The target is a DNA-binding MarR family transcriptional regulator from Micrococcaceae.

Target sequence: MTGTSNPAASLKVATDAWEALFRAQVAVMRQITAMPEFGKLSMREYDVLFNLRTCPGGKSRMVDLNKQLLISQPSLSRMVTRLEDQGLVVREADPDDHRAMQLSLTEAGRKLQQEIGREHVKHLHNLLGTALTEEEFHELERLSTKLREAVQ

Starting binder sequence: SRSEAFALGMEALATAEDPEDFARRLRRLYRRFAGEGDAEAVEILRDHLDPYNFMHDLDLDFDESMRQ

Folding the sequences together gives this model.
Amino acid sequence: MTGTSNPAASLKVATDAWEALFRAQVAVMRQITAMPEFGKLSMREYDVLFNLRTCPGGKSRMVDLNKQLLISQPSLSRMVTRLEDQGLVVREADPDDHRAMQLSLTEAGRKLQQEIGREHVKHLHNLLGTALTEEEFHELERLSTKLREAVQ
Amino acid sequence: SRSEAFALGMEALATAEDPEDFARRLRRLYRRFAGEGDAEAVEILRDHLDPYNFMHDLDLDFDESMRQ
């Protein structure tokens, strides 16, 4: 554990960097949530569908889905109920733990995820593709991952 | 100051009990910094609403929340 720690940075350098990262995330997120493909579903609802589409086996427990999403558990629960009412998601008891619920997409949910996703990828590329160089994006990914791991 | 507004906004994000409490805390801070004429601090406070909305699946409006 001690062999992988960096020397302590000054408080000012660390807090300035953290503030810059925070404000960049806010600025980017404002643009993403306002994208036109999020009319039928909000960006947050779309993120649920995307995670269910890409999860191994096509089924996810609520607790595992919540770990992948940066929203509160009560908010996720309400959102899943709305998506289920729209016929986009189904939930069922986990056969290995009857107190746990498993979630998966319906055919309609899969189709809507694809429809929104096709436009979303284009808009993400338009938003981000020239904001930084490729090398800068690789560095951002590496540093963001390093920071996340250091505080876990 | 900007640094102070950022720190207090982060505290509100981390510790607010519910949306009404969060809005109330942000409103108190807004009135303080706006009263001091610190426009940059006000914009920093505005930046804290977006992640709160995202985390809780809400659409609180900053200007409306501050009018209360």

The structures and the effect of every mutation come from computer prediction, and none has been measured.

F54Y+D57Y alters two positions in the starting design, which serves as the reference. Binder Phe54, in helix 3, lies against target Met29, Met43, Arg44 and Leu70, while Asp57, in the following loop, forms salt bridges with target Arg44 and Arg82 and touches Met79. The mutant's affinity is estimated to be far lower than that of the reference. No reliable complex emerges. A hydroxyl in a largely nonpolar site and the loss of an acid beside arginines could each contribute.

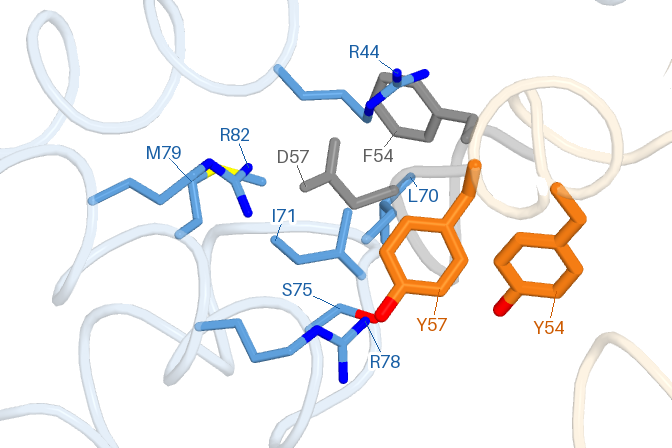
F54Y+D57Y overlaid on the reference pose near target Arg44, Leu70, Met79 and Arg82, with old side chains gray, new ones orange and target residues blue. In every panel, a dashed line is a polar contact in that particular model; a bond that most other predictions lack is treated as absent in the text.

N53I changes a helix 3 residue that only grazes target Arg44. Predicted recognition of the target is much poorer, and the mutant's position on it becomes uncertain. So slight a contact does not explain the loss, although a branched, nonpolar side chain might disturb the binder's local shape.

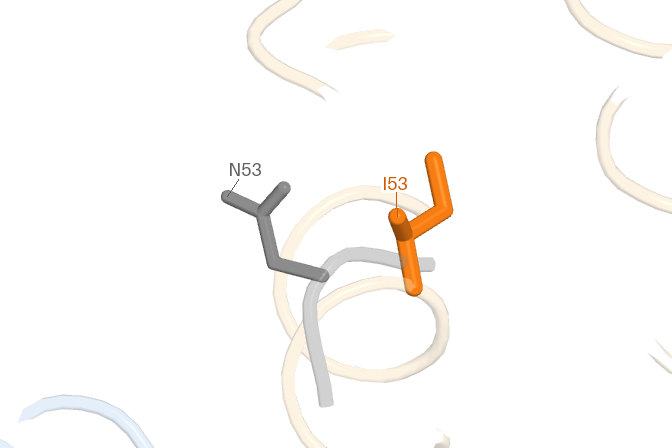
N53I, with no target residue near enough to be shown.

F54H replaces only the ring that rests on target Met29, Met43, Arg44 and Leu70. The computed result is much weaker binding, with no dependable pose. Histidine is smaller and more polar than phenylalanine, and probably suits the methionine and leucine side chains poorly.

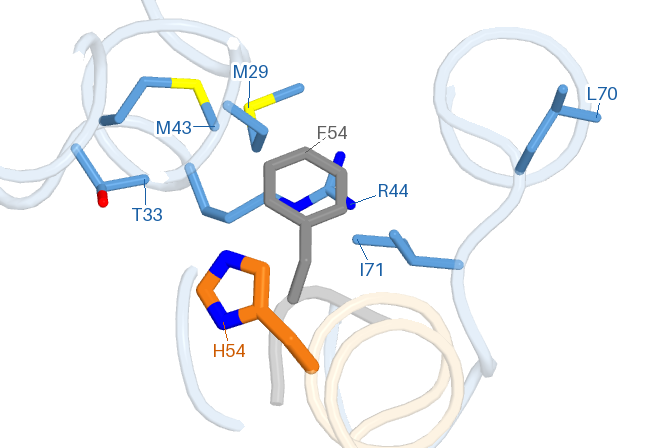
F54H among target Met29, Thr33, Met43, Arg44 and Leu70.

L13D+L58D introduces two acids. Leu13, in binder helix 1, packs against target Phe22, and Leu58, in the binder loop, makes marginal contact with target Arg44. This mutant likely ranks far below the reference as a binder, and its placement is unresolved. A carboxylate would be costly to bury against Phe22, but the two mutations are not tested separately.

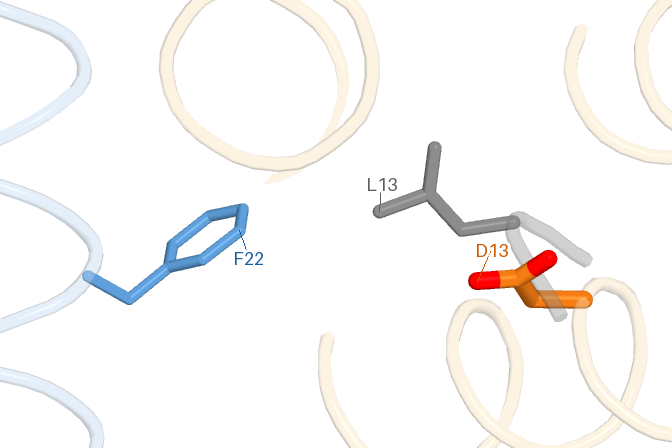
L13D overlaid on the reference pose beside target Phe22.

L13N+R46M exchanges the same leucine on target Phe22 for a neutral amide, and also replaces binder Arg46, a helix 3 residue that just reaches target Arg30. For binding, the pair is predicted to be strongly detrimental. Again no credible complex forms. Both mutants with a polar residue at position 13 fare badly, suggesting a need for nonpolar contact with Phe22, though each carries a second mutation.

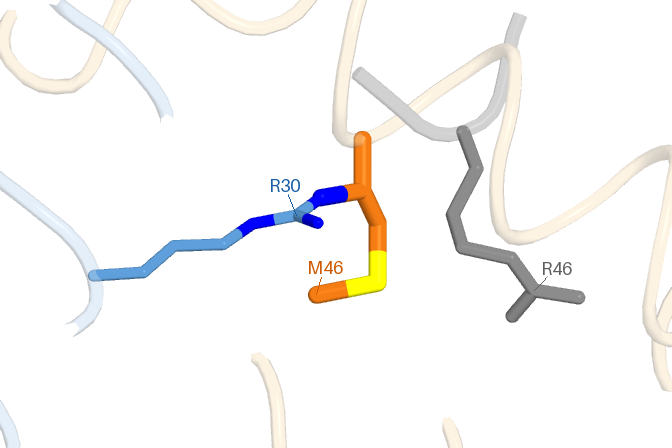
R46M near target Arg30.

H56W enlarges a helix 3 residue whose backbone forms a hydrogen bond with target Ser75. Affinity is estimated to fall far below that of the reference, and the mutant cannot be placed with confidence. Tryptophan has the same backbone groups, so its bulk may be what the site beside Ser75 fails to accommodate.

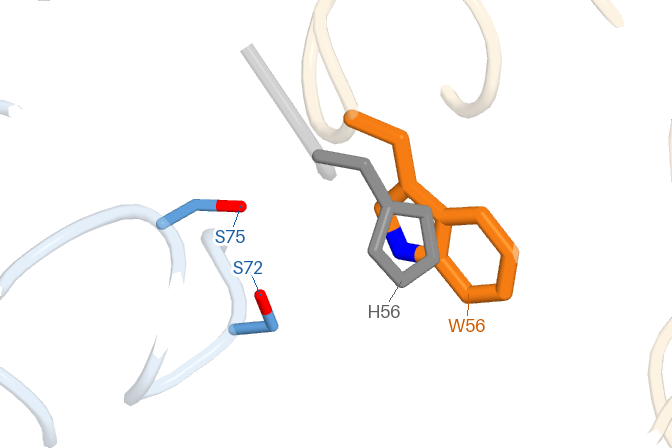
H56W overlaid on the reference pose near target Ser72 and Ser75.

F6R+H56Y changes binder Phe6, which packs from helix 1 against target Trp18, Glu19 and Phe22, together with His56 and its backbone link to target Ser75. Modelled recognition is much poorer, with no trustworthy pose. Arginine could in principle pair with Glu19, but it removes a ring from an aromatic cluster, while tyrosine adds bulk at position 56. Either could be responsible.

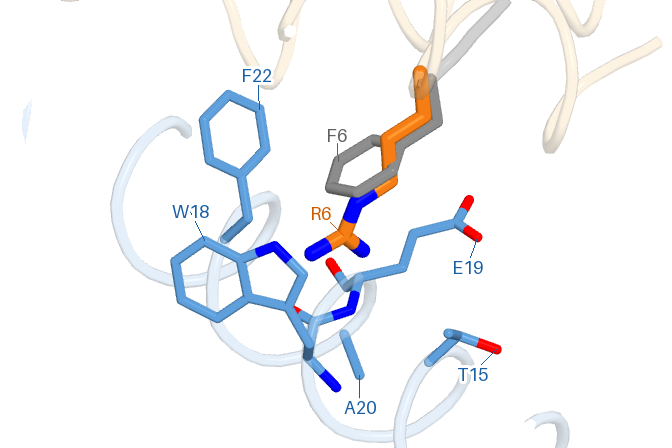
F6R overlaid on the reference pose near target Trp18, Glu19 and Phe22.

P51Y replaces a proline in binder helix 3 that contacts target Phe22 and Val26. The calculation gives tighter binding. Tyr51 keeps both contacts and extends to target Met29. Nearby, binder Phe54 gains target Thr33, and Met55 packs against target Leu70 and trades its backbone hydrogen bond with Ser72 for one with Arg44; binder Asp50 loses its packing on target Val26. The larger ring probably covers this nonpolar helix face more fully, and removing proline may also relax the binder helix. P51Y becomes the reference.

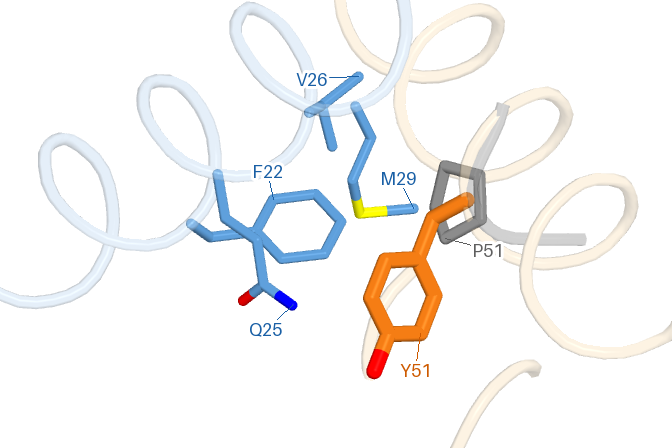
P51Y beside target Phe22, Gln25, Val26 and Met29.

F6L+M55F alters the ring on target Trp18, Glu19 and Phe22, and the methionine that touches target Leu70 and bonds through its backbone to Arg44. The mutant likely ranks below the reference as a binder. Leu6 retains only Glu19, and binder Arg2 loses its salt bridge to that residue. Phe55 lies along the target loop from Leu70 to Ser72, its backbone now bonded to Ser72 instead of Arg44. Lost aromatic packing and the shift at position 55 are both plausible causes.

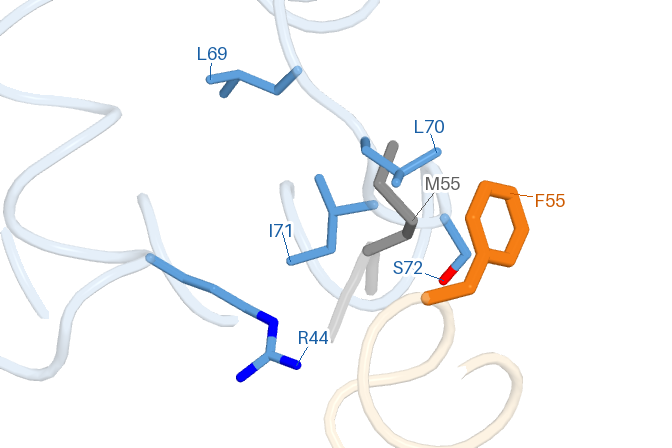
M55F near target Arg44, Leu70, Ile71 and Ser72.

M55R changes that methionine alone, at its site by target Leu70 and Arg44. Its predicted effect on binding is detrimental. Arg55 forms hydrogen bonds with the backbone of target Leu70 and Ser72 and packs on Ile71 and Ser72, but the bond to Arg44 disappears, and binder His56 loses its hold on Ile71 and Ser72. Gains elsewhere, including a salt bridge from binder Asp57 to target Arg44, do not compensate. Like phenylalanine, arginine appears to engage the target loop at the expense of His56.

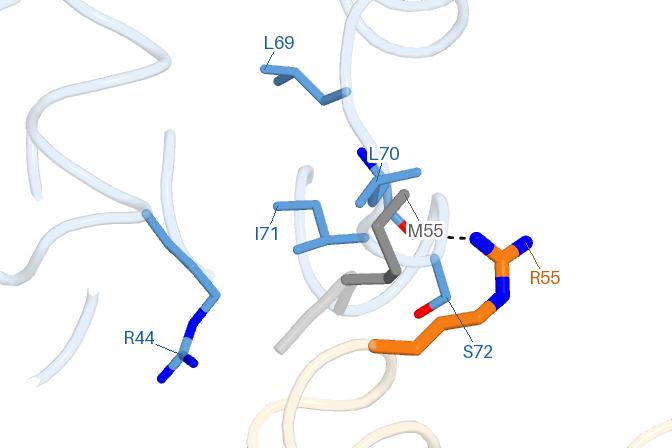
M55R near target Arg44, Leu70, Ile71 and Ser72.

M10Q+A39R combines a change in helix 1, where Met10 packs against target Trp18 and Phe22, with one at Ala39, a helix 3 residue with no persistent target contact. Estimated affinity is higher than that of the reference. Gln10 gives up the packing and forms a hydrogen bond with Trp18, while Arg39 also has no lasting contact. An amide suits the indole NH of tryptophan, which may explain the gain, but an indirect effect of Arg39 cannot be excluded. Both mutations join P51Y in the reference.

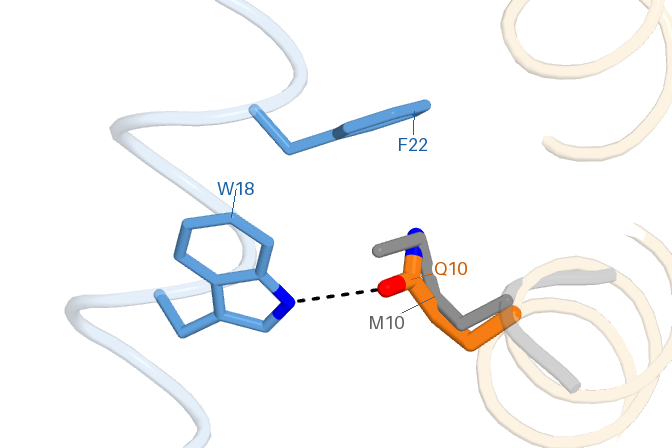
M10Q beside target Trp18 and Phe22.

R46P+H56Y replaces Arg46, at the fringe of target Arg30, and His56. In this reference the histidine packs on target Ile71 and Ser72, hydrogen-bonds to the Ser72 backbone, and bonds through its own backbone to Ser75 and Arg78. Predicted recognition is much poorer. Pro46 remains peripheral, and Tyr56 keeps only the Ser72 packing and the Ser75 bond. Binder Met55 and Asp57 also lose contacts with target Arg44. The result fits a poor tolerance for larger rings at position 56, although proline may additionally distort helix 3.

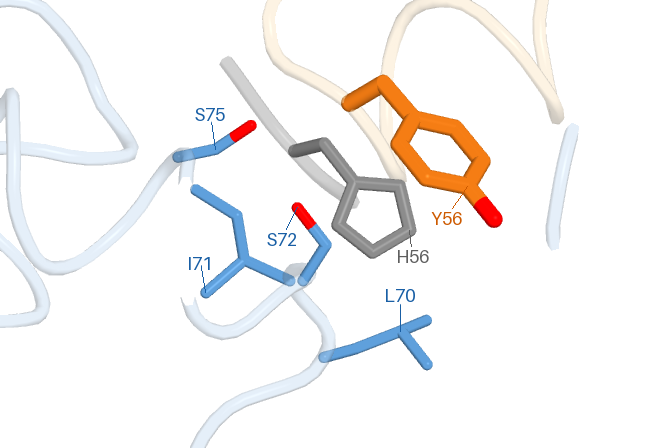
H56Y near target Leu70, Ile71, Ser72 and Ser75.

F54L removes the ring that now packs on target Met29, Arg30 and Thr33, at a position whose backbone bonds to target Arg44. Computed binding is much weaker. Leu54 touches only Met29 and Arg44, and neighboring Met55 and His56 lose hydrogen bonds to the target. Together with the histidine mutant, this suggests that the site needs both the breadth and the nonpolar character of a phenyl ring.

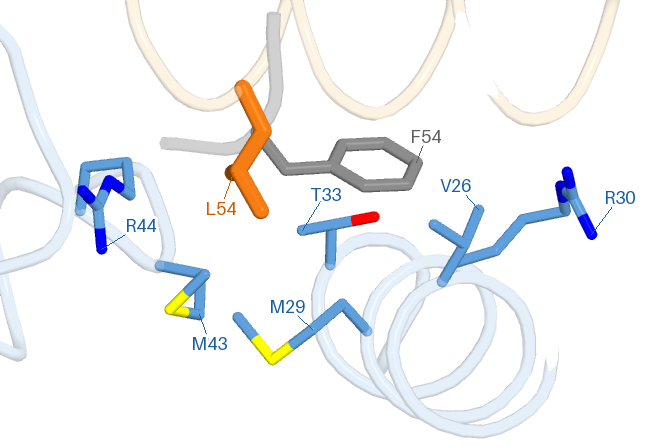
F54L among target Met29, Arg30, Thr33, Met43 and Arg44.

D57Q neutralizes the loop aspartate, which here forms salt bridges with target Arg78 and Arg82, hydrogen-bonds to Ser42 and Arg78, and packs on Arg44 and Met79, while lying near the like-charged Glu45. The mutant likely ranks far below the reference as a binder. Gln57 rests on target Arg44, Ile71 and Ser75 without those polar links, and the contacts of binder Met55 and His56 shift. Attraction to the arginines seems to outweigh any repulsion from Glu45.

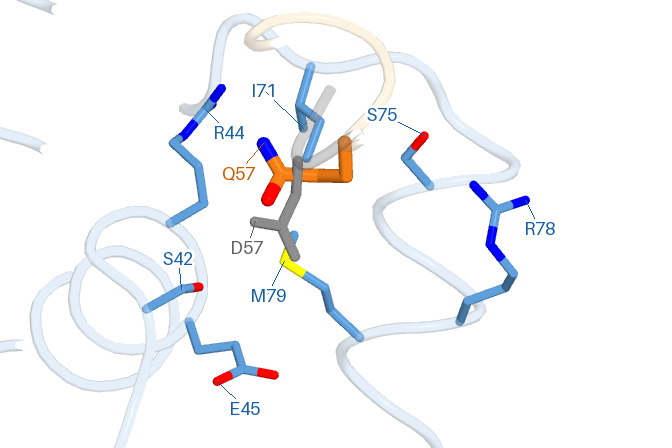
D57Q near target Ser42, Arg44, Glu45, Ser75 and Arg78.

F6Y+Y51F adds a hydroxyl to the ring on target Trp18, Glu19 and Phe22 and removes one from the ring on target Phe22, Gln25 and Val26. The exchange is predicted to be strongly detrimental to binding. Tyr6 gains a hydrogen bond to Trp18 but loses Phe22, whereas Phe51 keeps all three partners. The contacts point tentatively toward position 6, but they account poorly for so large a loss, and a role for the Tyr51 hydroxyl remains possible.

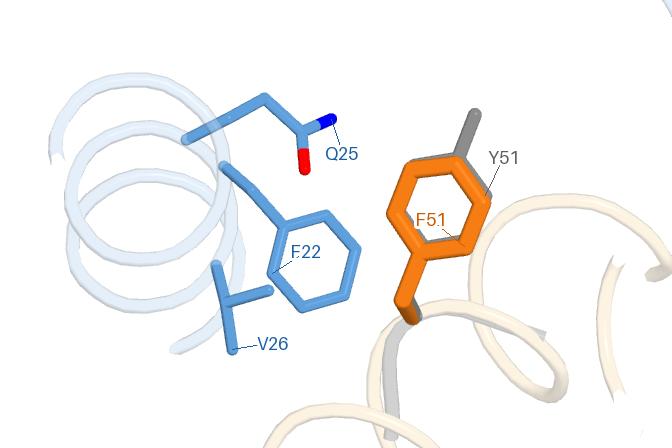
Y51F beside target Phe22, Gln25 and Val26.

Q10K+L58R places positive charges at Gln10, which hydrogen-bonds to target Trp18, and at Leu58, which brushes target Ser75 and Arg78. Affinity is estimated to be lower than that of the reference. Lys10, unable to accept a hydrogen bond, scarcely reaches Trp18, and Arg58 sits close to the like-charged target Arg78. Binder Leu13 also leaves target Phe22. The lost bond and the repulsion may both contribute, despite new salt bridges from binder Arg2 to target Asp16 and from binder Glu40 to target Arg23.

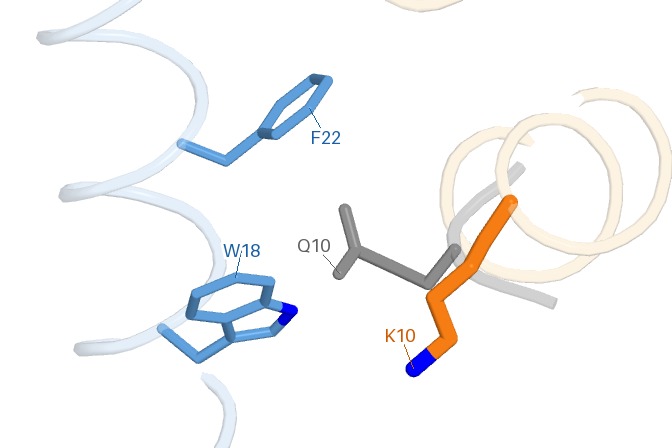
Q10K beside target Trp18 and Phe22.

D57Y, now on its own, replaces the aspartate that pairs with target Arg78 and Arg82 and contacts Ser42, Arg44 and Met79. Modelled recognition is poorer. Tyr57 keeps a hydrogen bond to Ser42 and the packing on Arg44 and Met79, but has no salt bridges. The retained contacts may explain why the loss is smaller than with glutamine, while both results support a negative charge here.

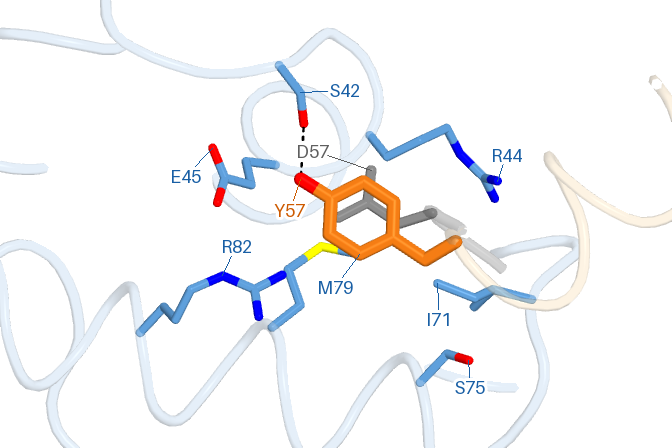
D57Y near target Ser42, Arg44, Met79 and Arg82.

The best design overall is M10Q+A39R+P51Y. It has a confidently modelled interface and is predicted to bind far better than the starting design.

Final binder sequence: SRSEAFALGQEALATAEDPEDFARRLRRLYRRFAGEGDREAVEILRDHLDYYNFMHDLDLDFDESMRQ

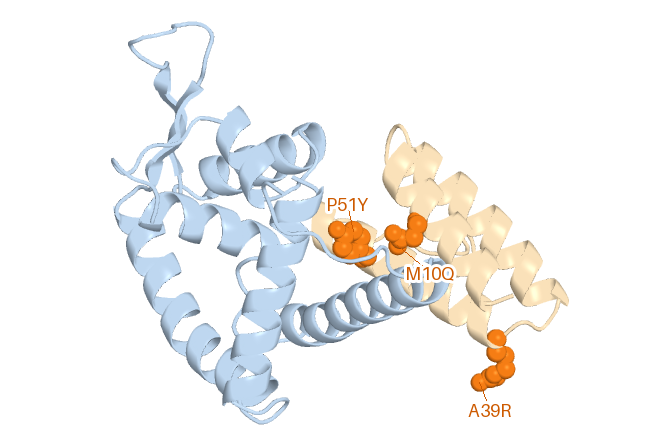
The final complex, with the target pale blue, the binder pale orange and side chains that differ from the start shown as orange spheres.

The predictions favor a binder that covers the target helix face from Trp18 to Thr33 with mostly nonpolar side chains. Tyr51 spans target Phe22, Gln25 and Val26, and Phe54, where neither histidine nor leucine substitutes, lies on Met29, Arg30 and Thr33. Phe6 and Leu13 beside target Phe22, and Gln10 as a hydrogen-bond partner for Trp18, are also favored, although that evidence comes only from double mutants. At the target loop from Leu70 to Ser72, methionine at position 55 and histidine at 56 are preferred.

The target's arginines favor acidic partners, most clearly binder Asp57 against Arg78 and Arg82. Binder Asp47 and Asp50 pair similarly with target Arg30, and Asp47 with Arg23 as well, but neither is varied here. The predictions argue against neutralizing position 57, enlarging position 56, putting arginine at 55 and putting isoleucine at 53. Less firmly, they disfavor polar residues at 13, a positive charge near target Arg78 and proline at 46.